The target was a VRR-NUC domain-containing protein from Gordonia.

Target sequence: MTATTPRERVIETYLRDACKARGVLCYKFTSPGHIGVPDRVLIGLDVDGQPITIWVEVKRPGGRPRASQLHCHAEMIRHGARVAVVDTRAGVDALLDETFGPVGRDDRTARSGDRIKGVAVVAAMGTSTKGGPR

Starting minibinder sequence: NKNRLKQFTPADADYLKEVGMTPEEKVALARKRAEEDAKIMSSASDLDVTFTVTPVEKSGRPFLRVIHTLTPKNQ

Folding the sequences together gives this model.
Amino acid sequence: MTATTPRERVIETYLRDACKARGVLCYKFTSPGHIGVPDRVLIGLDVDGQPITIWVEVKRPGGRPRASQLHCHAEMIRHGARVAVVDTRAGVDALLDETFGPVGRDDRTARSGDRIKGVAVVAAMGTSTKGGPR
Amino acid sequence: NKNRLKQFTPADADYLKEVGMTPEEKVALARKRAEEDAKIMSSASDLDVTFTVTPVEKSGRPFLRVIHTLTPKNQ
Repeated sequence: MTATTPRERVIETYLRDACKARGVLCYKFTSPGHIGVPDRVLIGLDVDGQPITIWVEVKRPGGRPRASQLHCHAEMIRHGARVAVVDTRAGVDALLDETFGPVGRDDRTARSGDRIKGVAVVAAMGTSTKGGPR
Repeated sequence: NKNRLKQFTPADADYLKEVGMTPEEKVALARKRAEEDAKIMSSASDLDVTFTVTPVEKSGRPFLRVIHTLTPKNQ
């Protein structure tokens, strides 16, 4: 089993702290038995107040996704997921600012929830991950 | 099939100095890597995968924004 390298851990810690500064949840994700799923899931409201979830693979600077990760990312994107790979602090900041807005927008978590665009807002329980449309 | 957030391949000024690459060499590498990744993604699925590589600046630091766009071939 490959442990997180010190340089990758620096980027990972920065991502977590940058999410916290923006009121964005940043959870570590593990999928036993399925190779290539990104190791972070980011949950929050976008700049327009709409719910958004992004899957993020953290790499050390200059690091690249393996082929199995790229295959998994492509399949996730086909099914409507948003996937990003970050390997520097600047890339983390750019991703978060474009998606969730700059640091200091604390109202992202106090918003009314009536702007959901046809995607079920799910808690991690049961079969609700499939979503709503018939 | 659009509006999908894709991979980022940032460039950091300190990283450029450490690896000894010019900004032009960094862009060329990013394009080569984006093309290789696109081939891997399309080989796993019946997908057309295109990409863009855009130099951008964030907080005074340059980086490269790489976006892959995945489109089913039989749309």

Every structure and binding outcome described here came from computational prediction, not from measurement.

The K6Y+D37L mutant was predicted to associate with the target far less readily than the starting design. K6, on the binder's first strand, had only grazed target I77, while D37, on its second helix, had formed a salt bridge with target R64 and rested against target L70. Leucine could not supply that negative charge, but the mutant had no reliable pose, and the effects of the two replacements could not be separated.

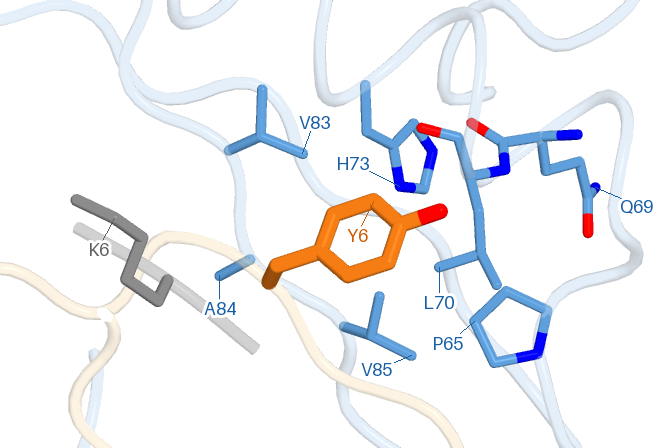
K6Y on the earlier design's pose near target H73, V83 and V85, with the old side chain gray, the new one orange and target residues blue. The close-ups each come from a single predicted structure, whose polar contacts are dashed; only those that persist from model to model count as bonds in the text.

With P10I+S45G, the binder's predicted hold on the target tightened. On the first strand, I10 kept proline's contact with target G91 and added a backbone hydrogen bond to target V85, plausibly because isoleucine has the amide hydrogen that proline lacks. On the second helix, G45 gave up serine's hydrogen bond to target E75 and only brushed R78, while binder S43 gained a hydrogen bond to target H71. Neither replacement could be credited alone, and both were carried into the current lead.

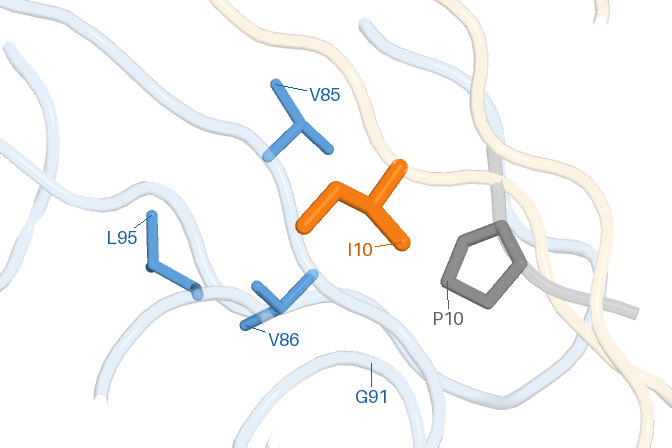
P10I beside target V85, V86, G91 and L95, with the old binder laid onto the new pose.

The computed affinity of R33F+I40K was lower than that of the current lead. Both positions lay on the second helix, where R33 had lain against target R64 despite their like charges, and I40 had nestled against target A67, L70 and H71. The binder adopted a different pose, with F33 at target G80 and K40 without a lasting partner. A charge probably suited that largely nonpolar patch poorly, although R33F may also have contributed.

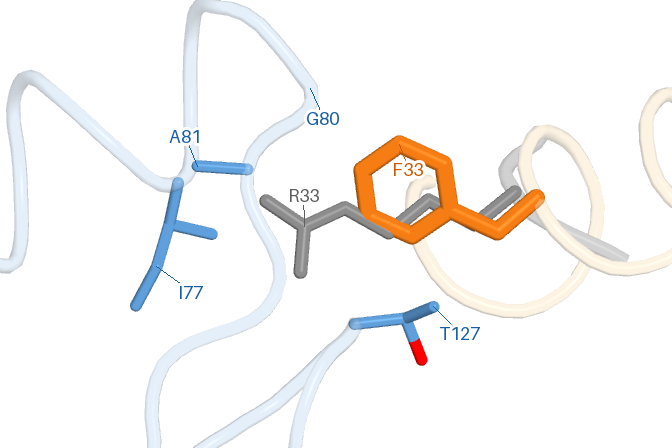
R33F near target I77, G80 and A81, with the old binder laid onto the new pose.

Carrying F8L, the binder was impaired in predicted binding. The phenylalanine, on the first strand, had lain against target A84 and L95 while its backbone bonded to V85. Leucine made backbone hydrogen bonds with target V83 and V85 but lost the side-chain contacts, and binder F63 left target G91. Backbone pairing apparently could not make up for the nonpolar surface that the larger ring had covered.

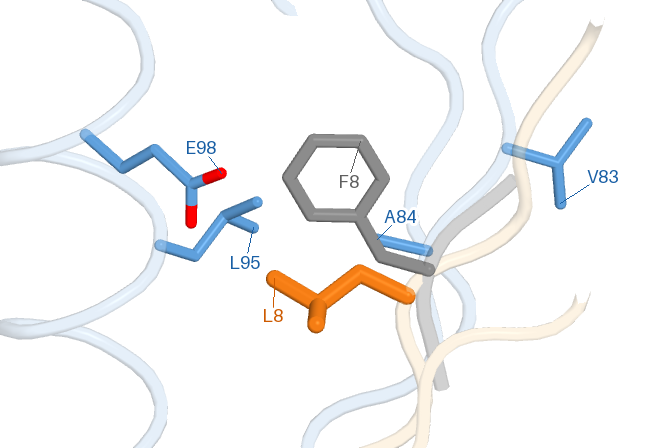
F8L beside target V83, A84, L95 and E98.

The target was expected to associate less readily with the K58F mutant than with the current lead. K58, on the binder's second strand, had reached across target D93 and A94 to form a salt bridge with D97. Phenylalanine touched both aspartates but offered them no opposite charge, a likely reason for the decline. Binder I10 also lost its backbone bond to target V85.

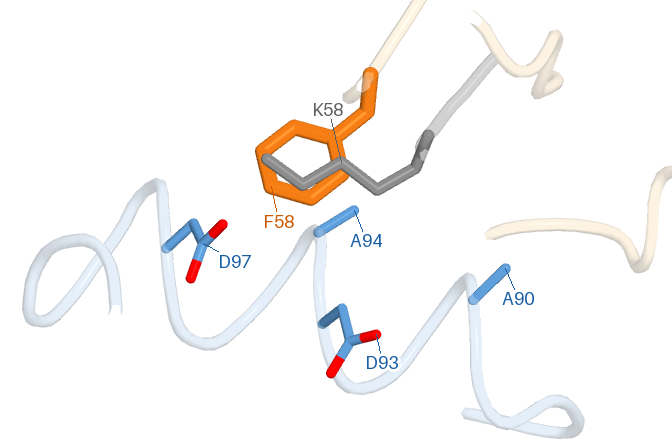
K58F beside target A90, D93, A94 and D97.

K58M+R61L loosened the modelled hold greatly. Methionine retained only the contact with target A94, so the salt bridge to D97 was again missing. On the binder's third strand, R61 had skimmed target A90, whereas L61 had no consistent contact, and the pose shifted. Removing two positive charges near an acidic target helix may have been costly, though the share of each was unknown.

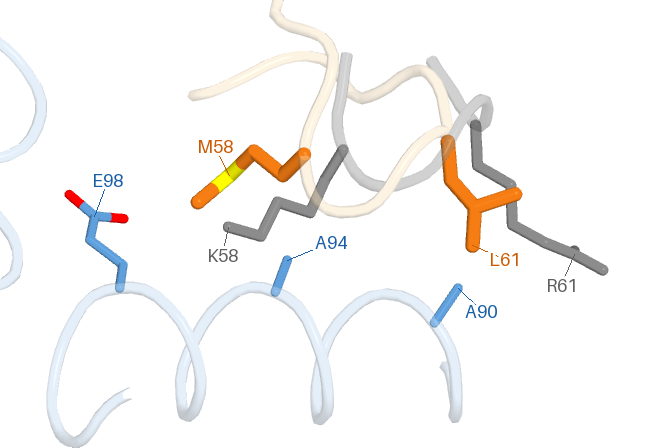
K58M+R61L near target A90, A94 and E98, with the old binder laid onto the new pose.

The predicted affinity of R61Q was about the same as that of the current lead, and the replacement was not kept. Glutamine settled against target A90, which arginine had hardly reached. Position 61 therefore seemed not to need a positive charge, at least while K58 was present.

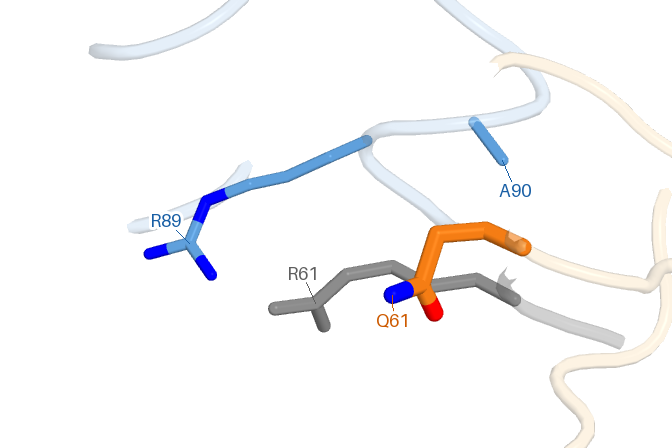
R61Q beside target R89 and A90.

Carrying A13P, the binder was greatly improved in predicted binding, and this mutant became the current lead. Neither alanine nor proline at this position in the first helix made steady contact with the target. Instead the pose shifted: binder L5 gained contacts with target H73 and V83, and the backbone of binder K6 bonded to target V83. The binder's Q7 left target I77, its I10 lost the backbone bond to V85, and its S43 lost the hydrogen bond to H71.

The first strand now lay differently along the target, with binder K6 paired to target V83 and V85, and binder F8 to target V85 and D87. Proline restricts the backbone and is often accommodated at the start of a helix, so it may have favored this arrangement indirectly.

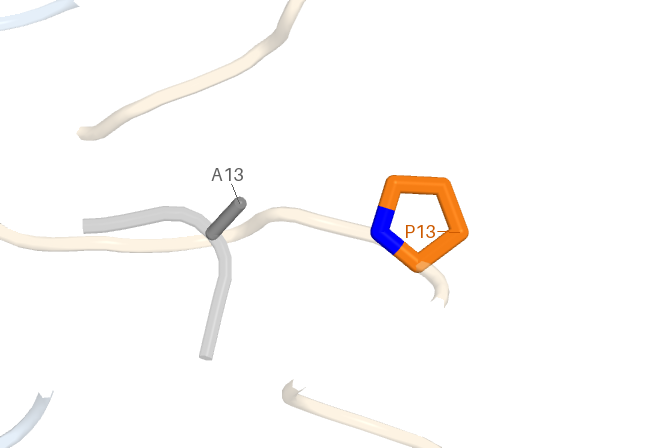
A13P, with the old binder laid onto the new pose and no target residue close enough to draw.

The R65Y mutant was modelled as associating far less readily than the current lead. R65, on the binder's third strand, had formed a salt bridge with target E98. Tyrosine still touched and hydrogen-bonded to E98, but the pose shifted and the newly gained contacts of binder L5 and K6 disappeared. A neutral hydrogen bond seemed a poor substitute for the charge pair.

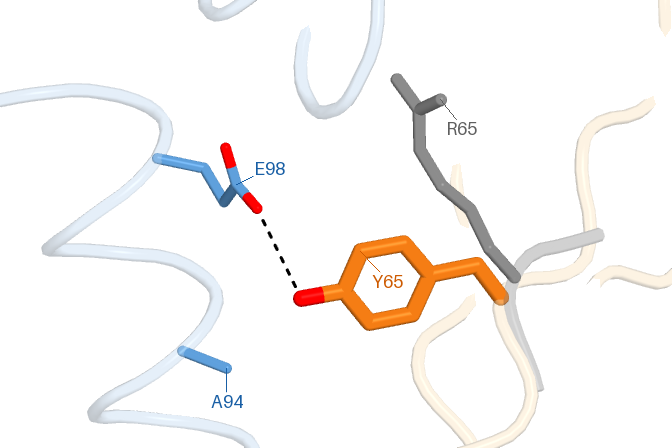
R65Y beside target A94 and E98, with the old binder laid onto the new pose.

With A44L, the computed hold weakened sharply. The alanine, on the second helix, had sat against target H71, and leucine reached both H71 and E75. Elsewhere, binder L5 lost target H73, and binder I10 lost target P61 and D87. The extra bulk may have altered how the helix sat, at the expense of the first strand.

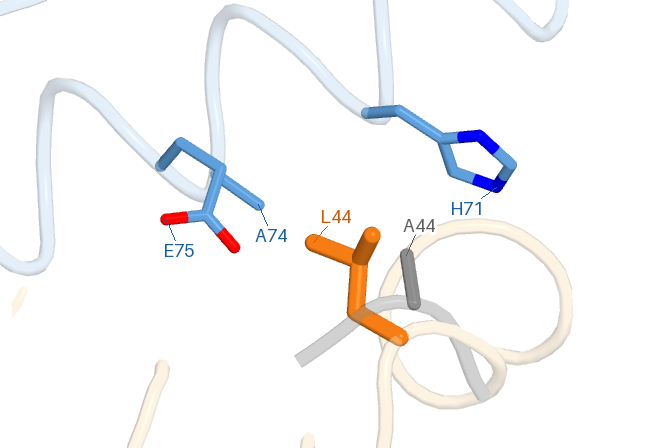
A44L beside target H71, A74 and E75.

The expected affinity of K6P was far below that of the current lead. In this pose, K6 had supplied backbone hydrogen bonds to target V83 and V85 and a salt bridge to E98. Proline lost all of these and only grazed target I77 and V83. Having neither an amide hydrogen nor a charge, it was presumably ill suited to both jobs.

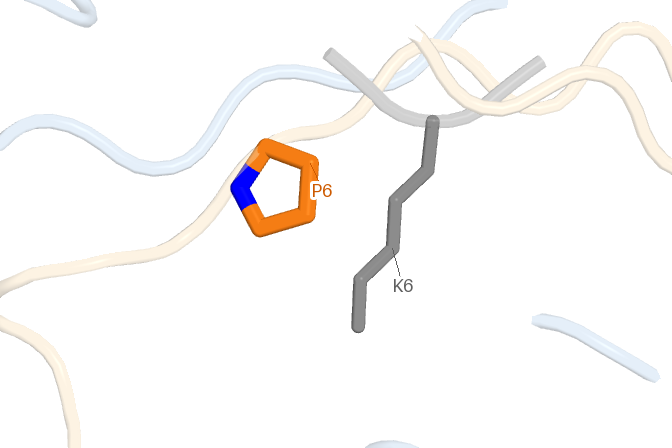
K6P, with the old binder laid onto the new pose and no target residue close enough to draw.

Carrying Y15L, the binder was severely impaired in predicted binding. The tyrosine, on the first helix, had rested against P61 in a target loop, while leucine found no regular partner. Binder F8 also lost its contact with target V86 and its backbone bond to D87. Aromatic rings stack well against proline, and this one may have helped steady the neighboring strand.

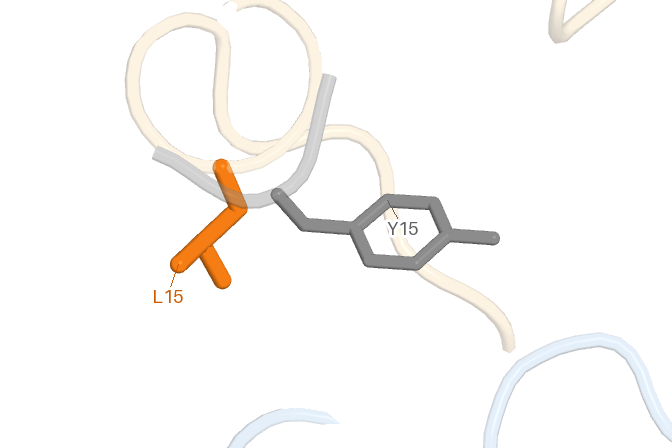
Y15L, with the old binder laid onto the new pose and no target residue close enough to draw.

The L47D mutant was predicted to associate far less readily than the current lead. L47, on the second strand, had leaned against target R78, and aspartate kept that contact while adding a salt bridge. However, binder F8 and I10 lost contacts with target D87, and binder E18 lost its salt bridge to target R7. The local contacts did not explain these distant losses, but the new charge pair brought no net benefit.

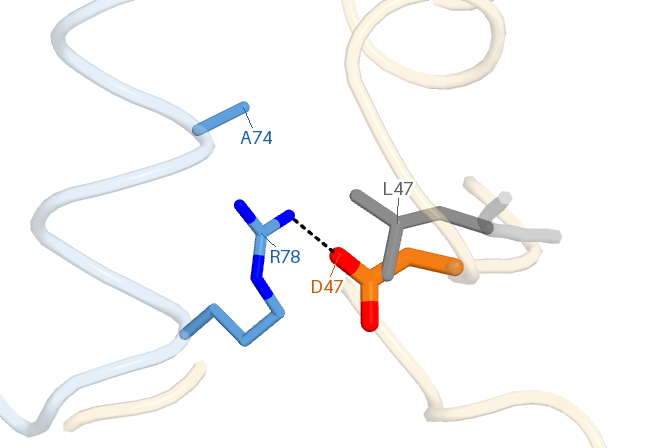
L47D beside target A74 and R78.

With L5N+E36Y, the predicted hold became much looser. L5, on the first strand, had fitted against target H73, I77 and V83, and E36, on the second helix, had formed a salt bridge with target R64. Asparagine put a polar group where a nonpolar one had been, and tyrosine removed a complementary charge. Either could have mattered, and no dependable pose emerged to distinguish them.

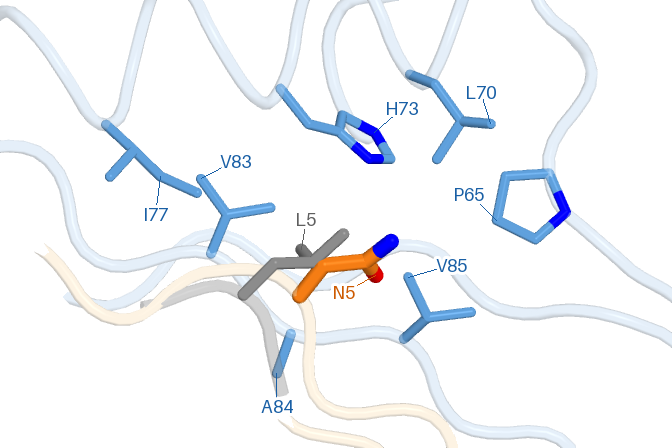
L5N on the earlier design's pose near target H73, I77 and V83.

The modelled affinity of D37N was far lower than that of the current lead. Asparagine preserved aspartate's contact with target L70 but lost the salt bridge to R64. Because the two side chains are similar in size and shape, the negative charge was probably what mattered, consistent with the earlier mutant containing D37L.

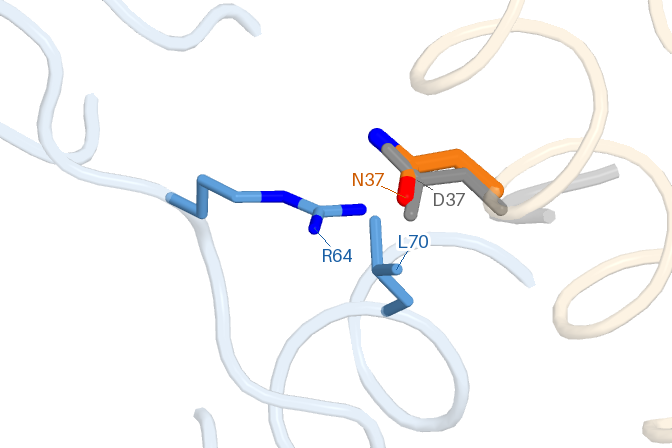
D37N beside target R64 and L70.

Carrying Q7M+E18Y, the binder was heavily impaired in predicted binding. On the first strand, Q7 had touched target P65 and V85, whereas M7 moved to H73, I77 and V83, the patch formerly held by binder L5. On the first helix, Y18 lost glutamate's salt bridge to target R7 and found no stable substitute. The pose shifted, and binder K6 lost its backbone bond to target V83. Methionine may have competed with L5, but the missing salt bridge could also have been responsible.

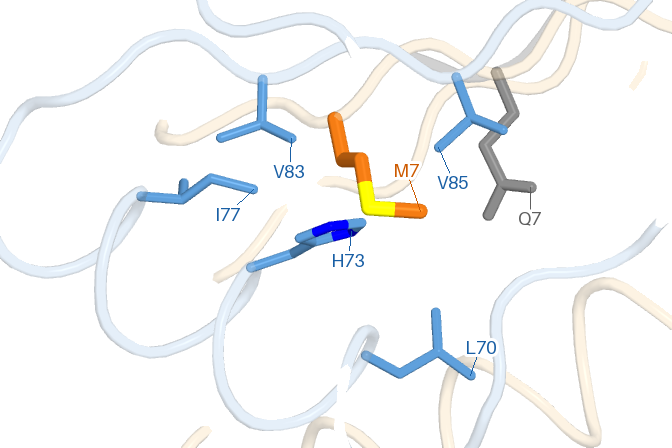
Q7M near target H73, I77, V83 and V85, with the old binder laid onto the new pose.

The best design overall was P10I+A13P+S45G, which had a confidently modelled interface and was predicted to bind far better than the starting design.

Final sequence: NKNRLKQFTIADPDYLKEVGMTPEEKVALARKRAEEDAKIMSSAGDLDVTFTVTPVEKSGRPFLRVIHTLTPKNQ

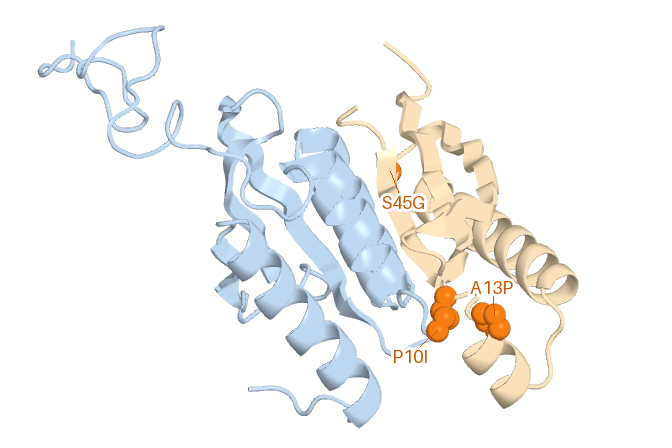
The whole final complex, with the target pale blue, the binder pale orange and the side chains that differ from the start as orange spheres.

The predictions favored a binder whose first strand paired with target V83, V85 and D87 through the backbones of K6 and F8. Around that strand, they favored an aromatic F8 against target V86, G91, A94 and L95, an aromatic Y15 against target P61, and P13 away from the contact surface. Nonpolar binder residues L5, I10 and I40 also belonged to the preferred interface, although they were changed only in paired replacements. Against the target helix bearing H71 and R78, the binder fared better with a small A44 and a nonpolar L47.

The predictions also favored complementary charges: binder D37 at target R64, K58 at target D97, and R65 at target E98. Binder E18 and E36 formed further salt bridges, to target R7 and R64, with less direct evidence of their value, while position 61 tolerated glutamine. The changes to avoid were neutralizing those salt bridges, placing proline at position 6, trading the aromatic rings at 8 or 15 for leucine, adding bulk at 44 and putting aspartate at 47. A new local contact was no assurance of better predicted binding when the first strand lost contacts elsewhere.